Designing a minibinder against an ImmA/IrrE family metallo-endopeptidase

The target, from Bacteroidales, possibly one domain of the protein: MIRQELNITVKGKKWHVTAFYPVTRYHVNEIMHTLRDLGCDGYSLKRAYMNLSTGQVNNGLTFSNFFSRESVVVFAMSTSPEQYFNLIVHELHHLSVHVAVANGLDLEGEETCYINGDIAQMMFPTIKRLICDCHDKDIDVKLEKHAT

The starting binder, 94 residues long: MALPPFAQPLSLSDGHLFVIYVPRFDGDFDPEDLLENVDGVLGVEVEEVEDDDGDYDRITVEVDPDAMSAAEFVELIQAVIELAQRHRRRRRRR

Predicted complex (target, then binder):
Amino acid sequence: MIRQELNITVKGKKWHVTAFYPVTRYHVNEIMHTLRDLGCDGYSLKRAYMNLSTGQVNNGLTFSNFFSRESVVVFAMSTSPEQYFNLIVHELHHLSVHVAVANGLDLEGEETCYINGDIAQMMFPTIKRLICDCHDKDIDVKLEKHAT
Amino acid sequence: MALPPFAQPLSLSDGHLFVIYVPRFDGDFDPEDLLENVDGVLGVEVEEVEDDDGDYDRITVEVDPDAMSAAEFVELIQAVIELAQRHRRRRRRR
């Protein structure tokens, strides 16, 4: 599991994002600790635990605290690189909606679109490694011939 | 912020949750009655919370993302905030 931390600027103020990927049922305790530290509590914490404990592939979670201006995004395992990319785009959409709502942005506006794209751009080096295991040898991307 | 800082959304594959804290009031404020009849609301959870500053109700609203658009979700959040602000003004200085 990779833990990545990044920051963006929205309306002149910092917004912090912690990303976990890929996540399995064995990573639940660390993620639950992070969620509690961000103020996730009560029923929300219970629902997050239930979601993370299933160990389901293609599963994700996005939590935000508007006061601290922080978010956690979680990406589970997937069955293929294409499915994993789909999951990432899906969860980044939730994250961008959270940030837009917290800052009073138009959900269909260009500023919201750039937030989504900026986060994706910062995550891309990690996403690329996770999708293309064969890419790490100073080398050609050889899709499919690197089944493991 | 455009929305109050006590907002805490949680997005899951099968639901969106939004959390708000309201000062506990022994009156006619019933968030379940107001919210559970809204199209796309899957459930409303109210939990009592004790804090050094007083007693609060933590209201969690769960919505179906397939039945409620992002714009409708924002409107629902704003409605819950308005109710909380009205409820807080009634309880101020308790």

The site includes a target strand, G60 to N65, the loop carrying F66 and F67, and helices bearing Y43, R47, H90 to H98, and V101. The binder's first strand pairs with the target strand. All structures and binding effects here come from computation, and none has been measured. Each candidate edits the best design so far, called the parent sequence.

If the binder changes R to H at position 58, would you expect stronger or weaker binding?

Result: neither; the prediction is comparable. R58, on the binder's fourth strand, forms a salt bridge with target D41, which histidine hardly reaches. The bridge appears dispensable, and the parent sequence stays.

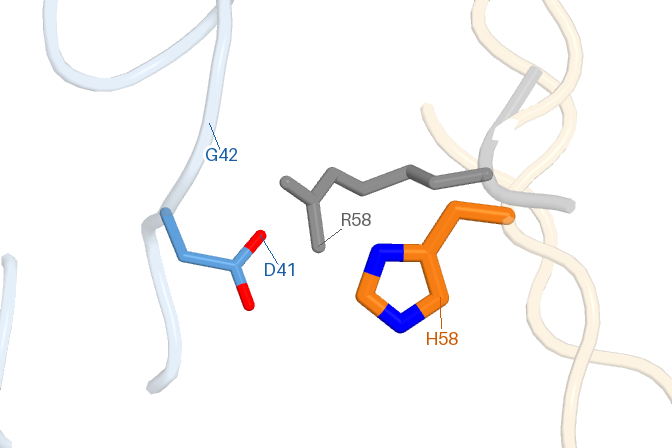
R to H at position 58 beside target D41 and G42, with the old side chain gray, the new one orange and target residues blue. In every panel, a dashed line is a polar contact in that particular model; the text counts only contacts that most of the models share.

Does A to D at position 2, together with R to E at position 58, hurt predicted binding?

Result: no, it is essentially unchanged. Binder A2 only grazes the target, and aspartate finds no lasting contact. Glutamate puts a negative charge near target D41, yet the pair is tolerated. Neither edit is kept.

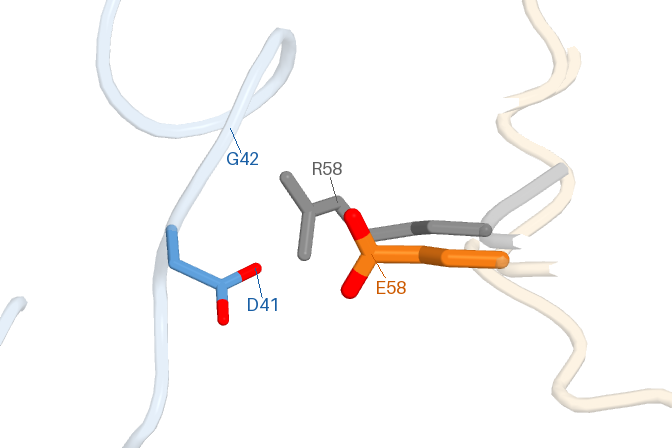
R to E at position 58, with target D41 and G42.

Suppose the parent sequence acquires L to F at position 10 and L to S at position 17. Which way would modelled binding move?

Result: sharply downward, and the binder cannot be placed reliably. In the parent sequence, L10 on the first strand nestles among target S44, A48, L61 and F63, while L17 on the second rests against Y43 and R47. Phenylalanine may crowd its space and serine may leave a gap, but either edit could be responsible.

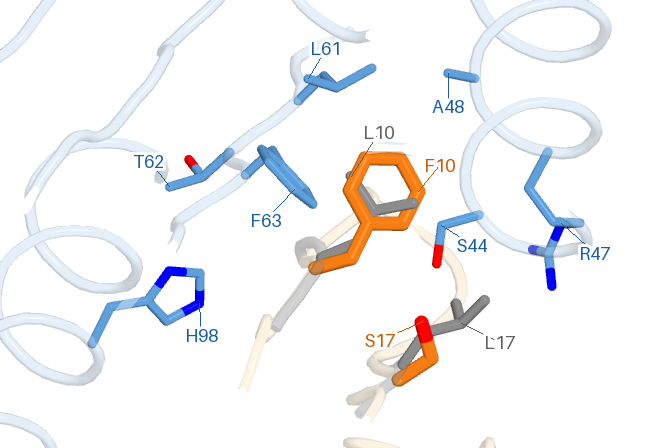
L to F at position 10 and L to S at position 17, with target S44, R47, A48, L61, T62, F63 and H98.

With S to H at position 13 and E to D at position 47, would you predict a stronger or weaker binder?

Result: stronger. The binder's loop residue S13 hydrogen-bonds to target N59. Histidine reaches farther, lying against N59, G60 and H90 and hydrogen-bonding to E91 and the G60 backbone. Shortening binder E47 loses its hydrogen bond to the backbone of target Y43. Histidine is the plausible source of the gain, though it is not tested alone. Both edits enter the parent sequence.

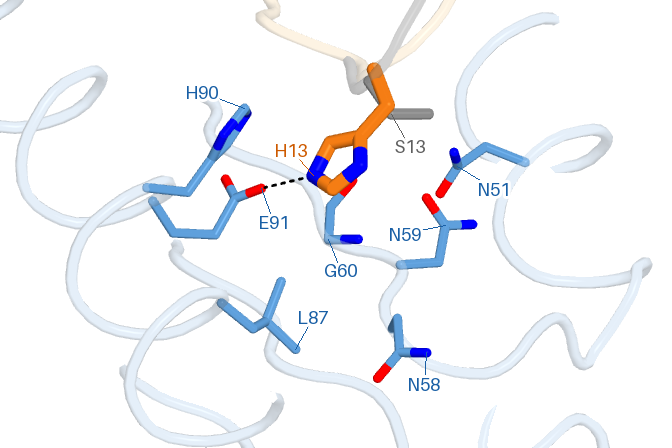
S to H at position 13, with target N51, N58, N59, G60, L87, H90 and E91.

Is A to P at position 7 predicted to hurt binding?

Result: no, it stays about level. Binder A7, on the first strand, touches target F66 and shares a backbone hydrogen bond with it. Proline has no amide hydrogen and loses that bond, but it still touches F66, and binder F6 joins in, perhaps compensating. The edit is not kept.

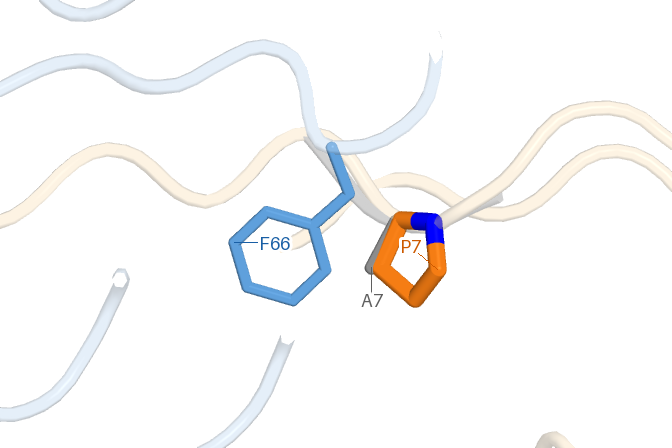
A to P at position 7, with target F66.

If the parent sequence instead takes A to V at position 7, where would computed binding go?

Result: upward. Valine keeps both the backbone bond and the packing with target F66, and binder A2 settles against target N103. A branched, nonpolar side chain favors strand geometry and suits an aromatic neighbor, which may explain the gain. V7 is carried forward.

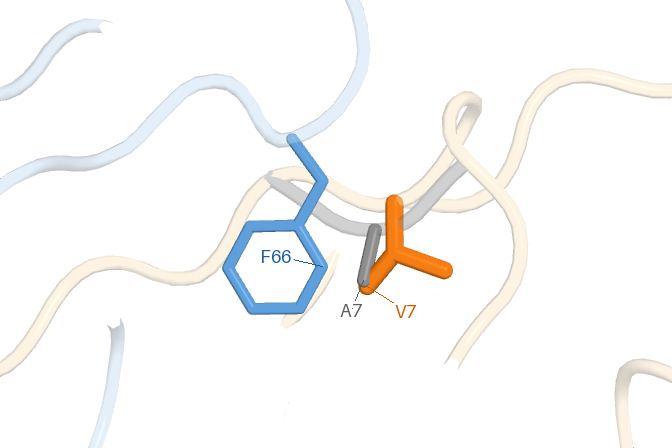
A to V at position 7, with target F66.

Would A to L at position 2, plus L to S at position 12, give stronger or weaker predicted binding?

Result: weaker. Position 2 loses its hold on target N103. Binder L12, on the first strand, lies against target R47, N51 and L61, whereas serine only skims the surface. Next door, binder H13 loses its bonds to target G60 and E91, gaining one to the N58 backbone. Lost packing is a likely cause, though the two edits cannot be separated.

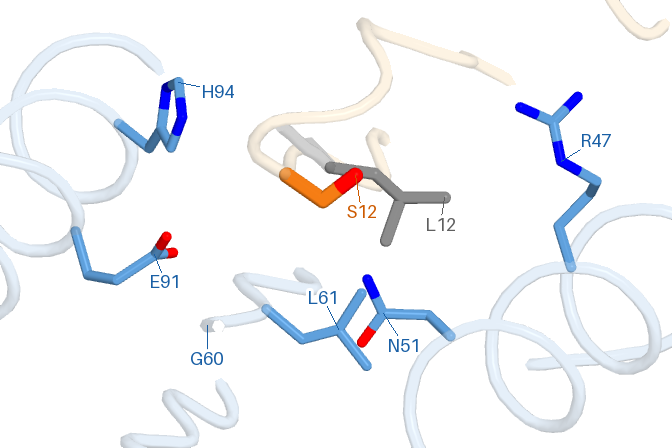
L to S at position 12, with target R47, N51, G60, L61, E91 and H94.

Does G to N at position 15 hurt binding in the model?

Result: yes, it does. At this spot on the binder's second strand, both residues merely brush target R47. Binder H13 shifts a backbone contact from target G60 to N58, but the contacts offer no clear explanation. Glycine stays.

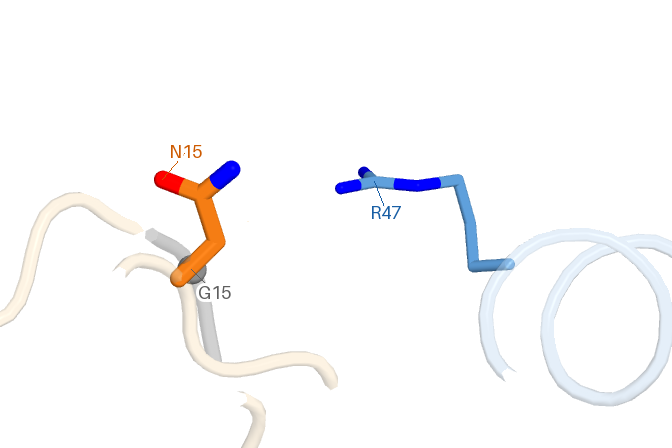
G to N at position 15, with target R47.

Imagine the parent sequence with L to D at position 12. In which direction would predicted binding move?

Result: steeply downward. Aspartate gains a salt bridge with target R47 but gives up leucine's packing on R47, N51 and L61. Farther off, binder A2 and L3 lose contacts too. A charge pair seems a poor substitute for nonpolar bulk here.

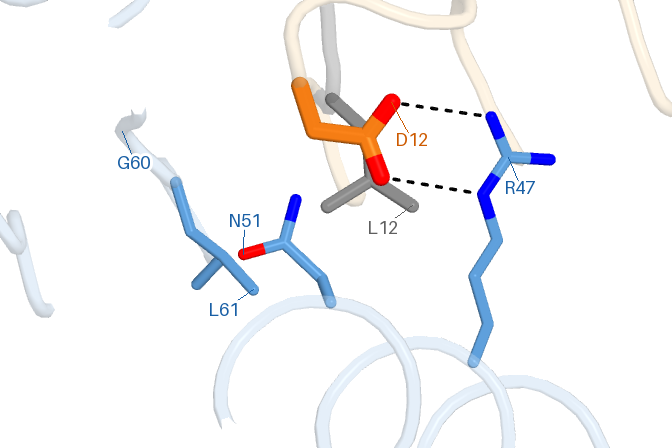
L to D at position 12, with target R47, N51, G60 and L61.

And with L to V at position 12, would you expect a stronger or weaker binder?

Result: weaker, by prediction. Valine still meets target N51 and L61 but no longer R47, and binder H13 loses target H90 and E91. Being nonpolar is apparently not enough; leucine's length may also help seat its neighbor. L12 remains.

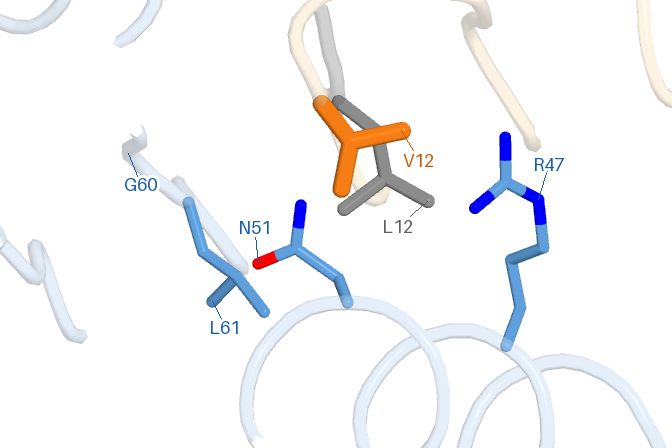
L to V at position 12, with target R47, N51, G60 and L61.

Does P to M at position 9 harm computed binding?

Result: no, it helps greatly. Like proline, methionine on the binder's first strand makes a backbone hydrogen bond with target S64 and packs against F66 and H98, though it stops packing on S64. Binder Q8 gains a bond to the target's G39 backbone, and binder L17 and E62 add packing on target S44 and R47, respectively. A flexible nonpolar side chain may fit between the rings better, and removing proline may relax the strand. M9 joins the parent sequence.

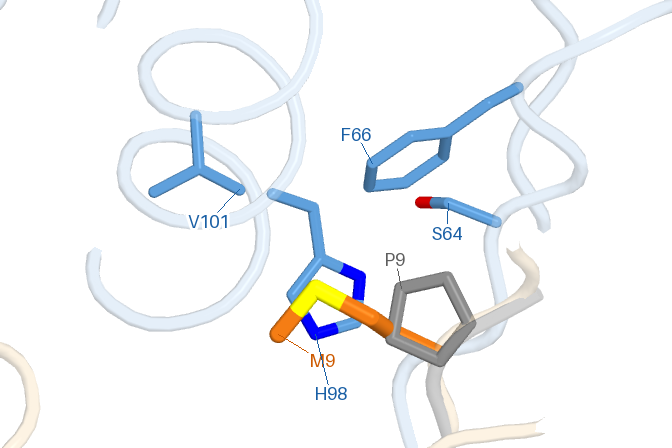
P to M at position 9, with target S64, F66, H98 and V101.

Were the parent sequence to acquire L to S at position 3, which way would modelled binding go?

Result: far downward. L3, in the binder's opening loop, leans on target F66 and V101 and makes a backbone hydrogen bond with V101. Serine holds none of this, and binder A2 and P5 let go of target N103 and F67. Leucine probably anchors the whole segment, and it stays.

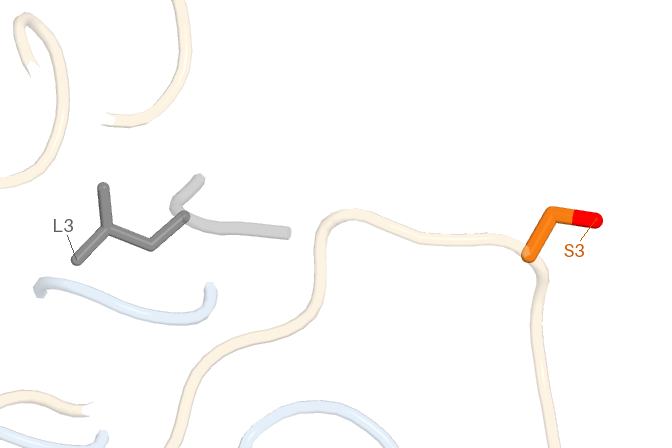
L to S at position 3, with the old binder laid onto the new pose and no target residue near enough to draw.

If we make G to F at position 43, is the predicted binder stronger or weaker?

Result: neither. Binder G43, on the third strand, has no regular partner. Phenylalanine reaches target Y43, but binder E45 loses that same ring, so one contact may simply replace another. The edit is not adopted.

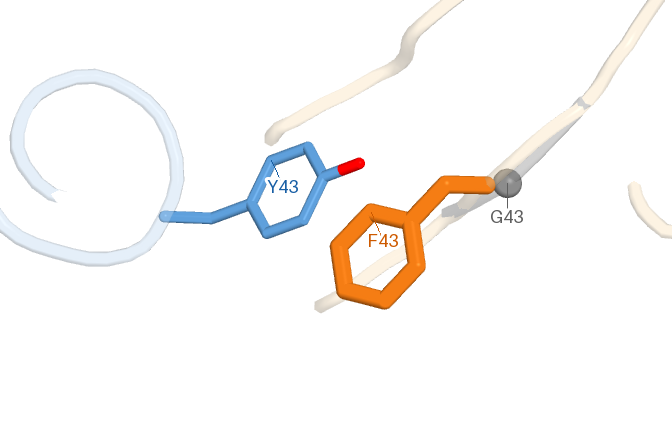
G to F at binder position 43, with target Y43.

Would V to E at position 7 be expected to hurt binding?

Result: yes, badly. Glutamate keeps the backbone bond and packing with target F66, yet binder L3 loses F66 and its backbone bond to V101, and binder A2 leaves target N103. A charge beside this nonpolar patch may unsettle the opening loop. Valine stays.

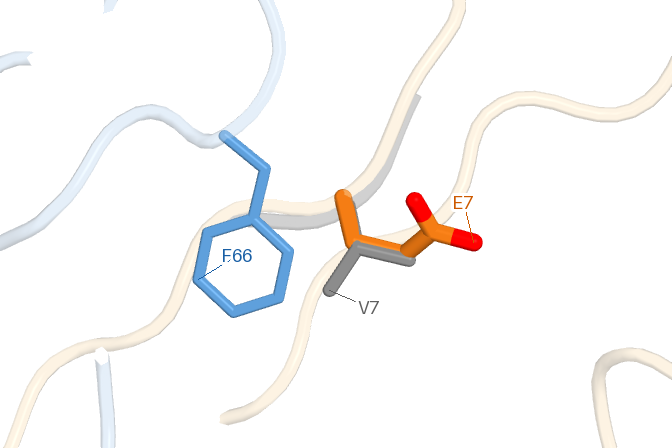
V to E at position 7, with target F66.

Give the parent sequence G to S at position 15. Where does predicted binding move?

Result: probably nowhere. Serine, like glycine, scarcely touches target R47. Binder A70 gains packing on target L107, while binder E62 loses packing on R47. Position 15 may tolerate a small side chain better than asparagine, but serine is not kept.

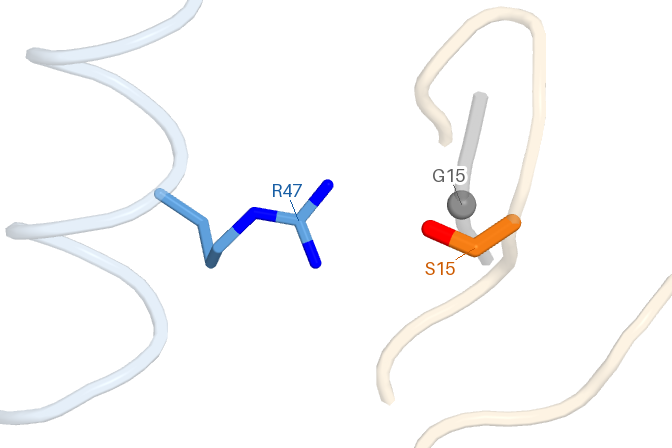
G to S at position 15, with target R47.

With L to I at position 17 and R to K at position 58, would you call the modelled binder stronger or weaker?

Result: weaker. Isoleucine retains target Y43 and R47 but loses S44, and binder E62 stops packing on R47. Lysine keeps the salt bridge to target D41 without arginine's packing. Since position 58 tolerates other edits, suspicion falls on isoleucine's shape, though this pair cannot prove it.

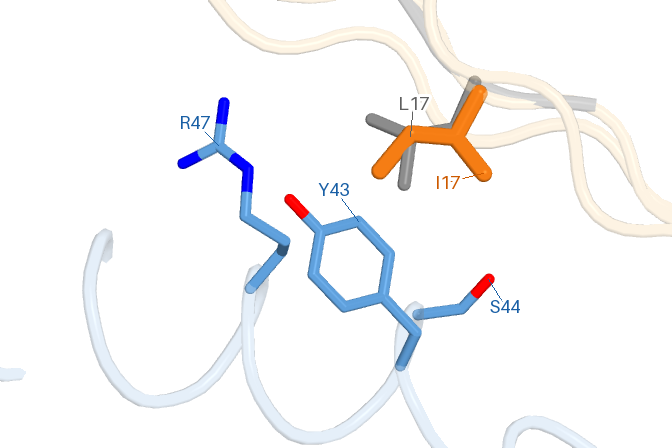
L to I at position 17, with target Y43, S44 and R47.

The best design overall carries A to V at position 7, P to M at position 9, S to H at position 13 and E to D at position 47. It is predicted to bind far better than the start, with a confidently modelled interface.

Its sequence: MALPPFVQMLSLHDGHLFVIYVPRFDGDFDPEDLLENVDGVLGVEVDEVEDDDGDYDRITVEVDPDAMSAAEFVELIQAVIELAQRHRRRRRRR

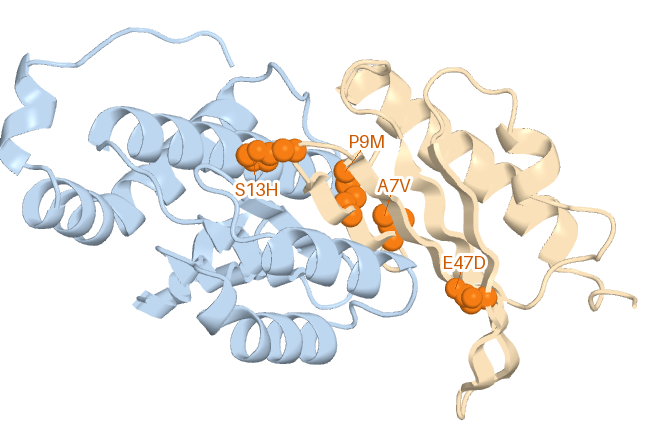
The whole final complex, with the target pale blue, the binder pale orange and side chains that differ from the start as orange spheres.

So what does this target want? The predictions favor a binder strand whose positions 7, 9 and 11 pair through the backbone with target F66, S64 and T62. Around target F66, H98 and V101, they favor nonpolar side chains: leucine at binder position 3, valine at 7 and methionine at 9. Toward target R47 and L61, they favor leucine at 12 and, on evidence from paired edits only, leucines at 10 and 17. Histidine at 13, reaching target H90 and E91, also looks useful.

The predictions argue against negative charge at binder positions 7 and 12, shorter side chains at 3 and 12, and asparagine at 15. The salt bridge to target D41 and an added ring beside target Y43 appear to matter little.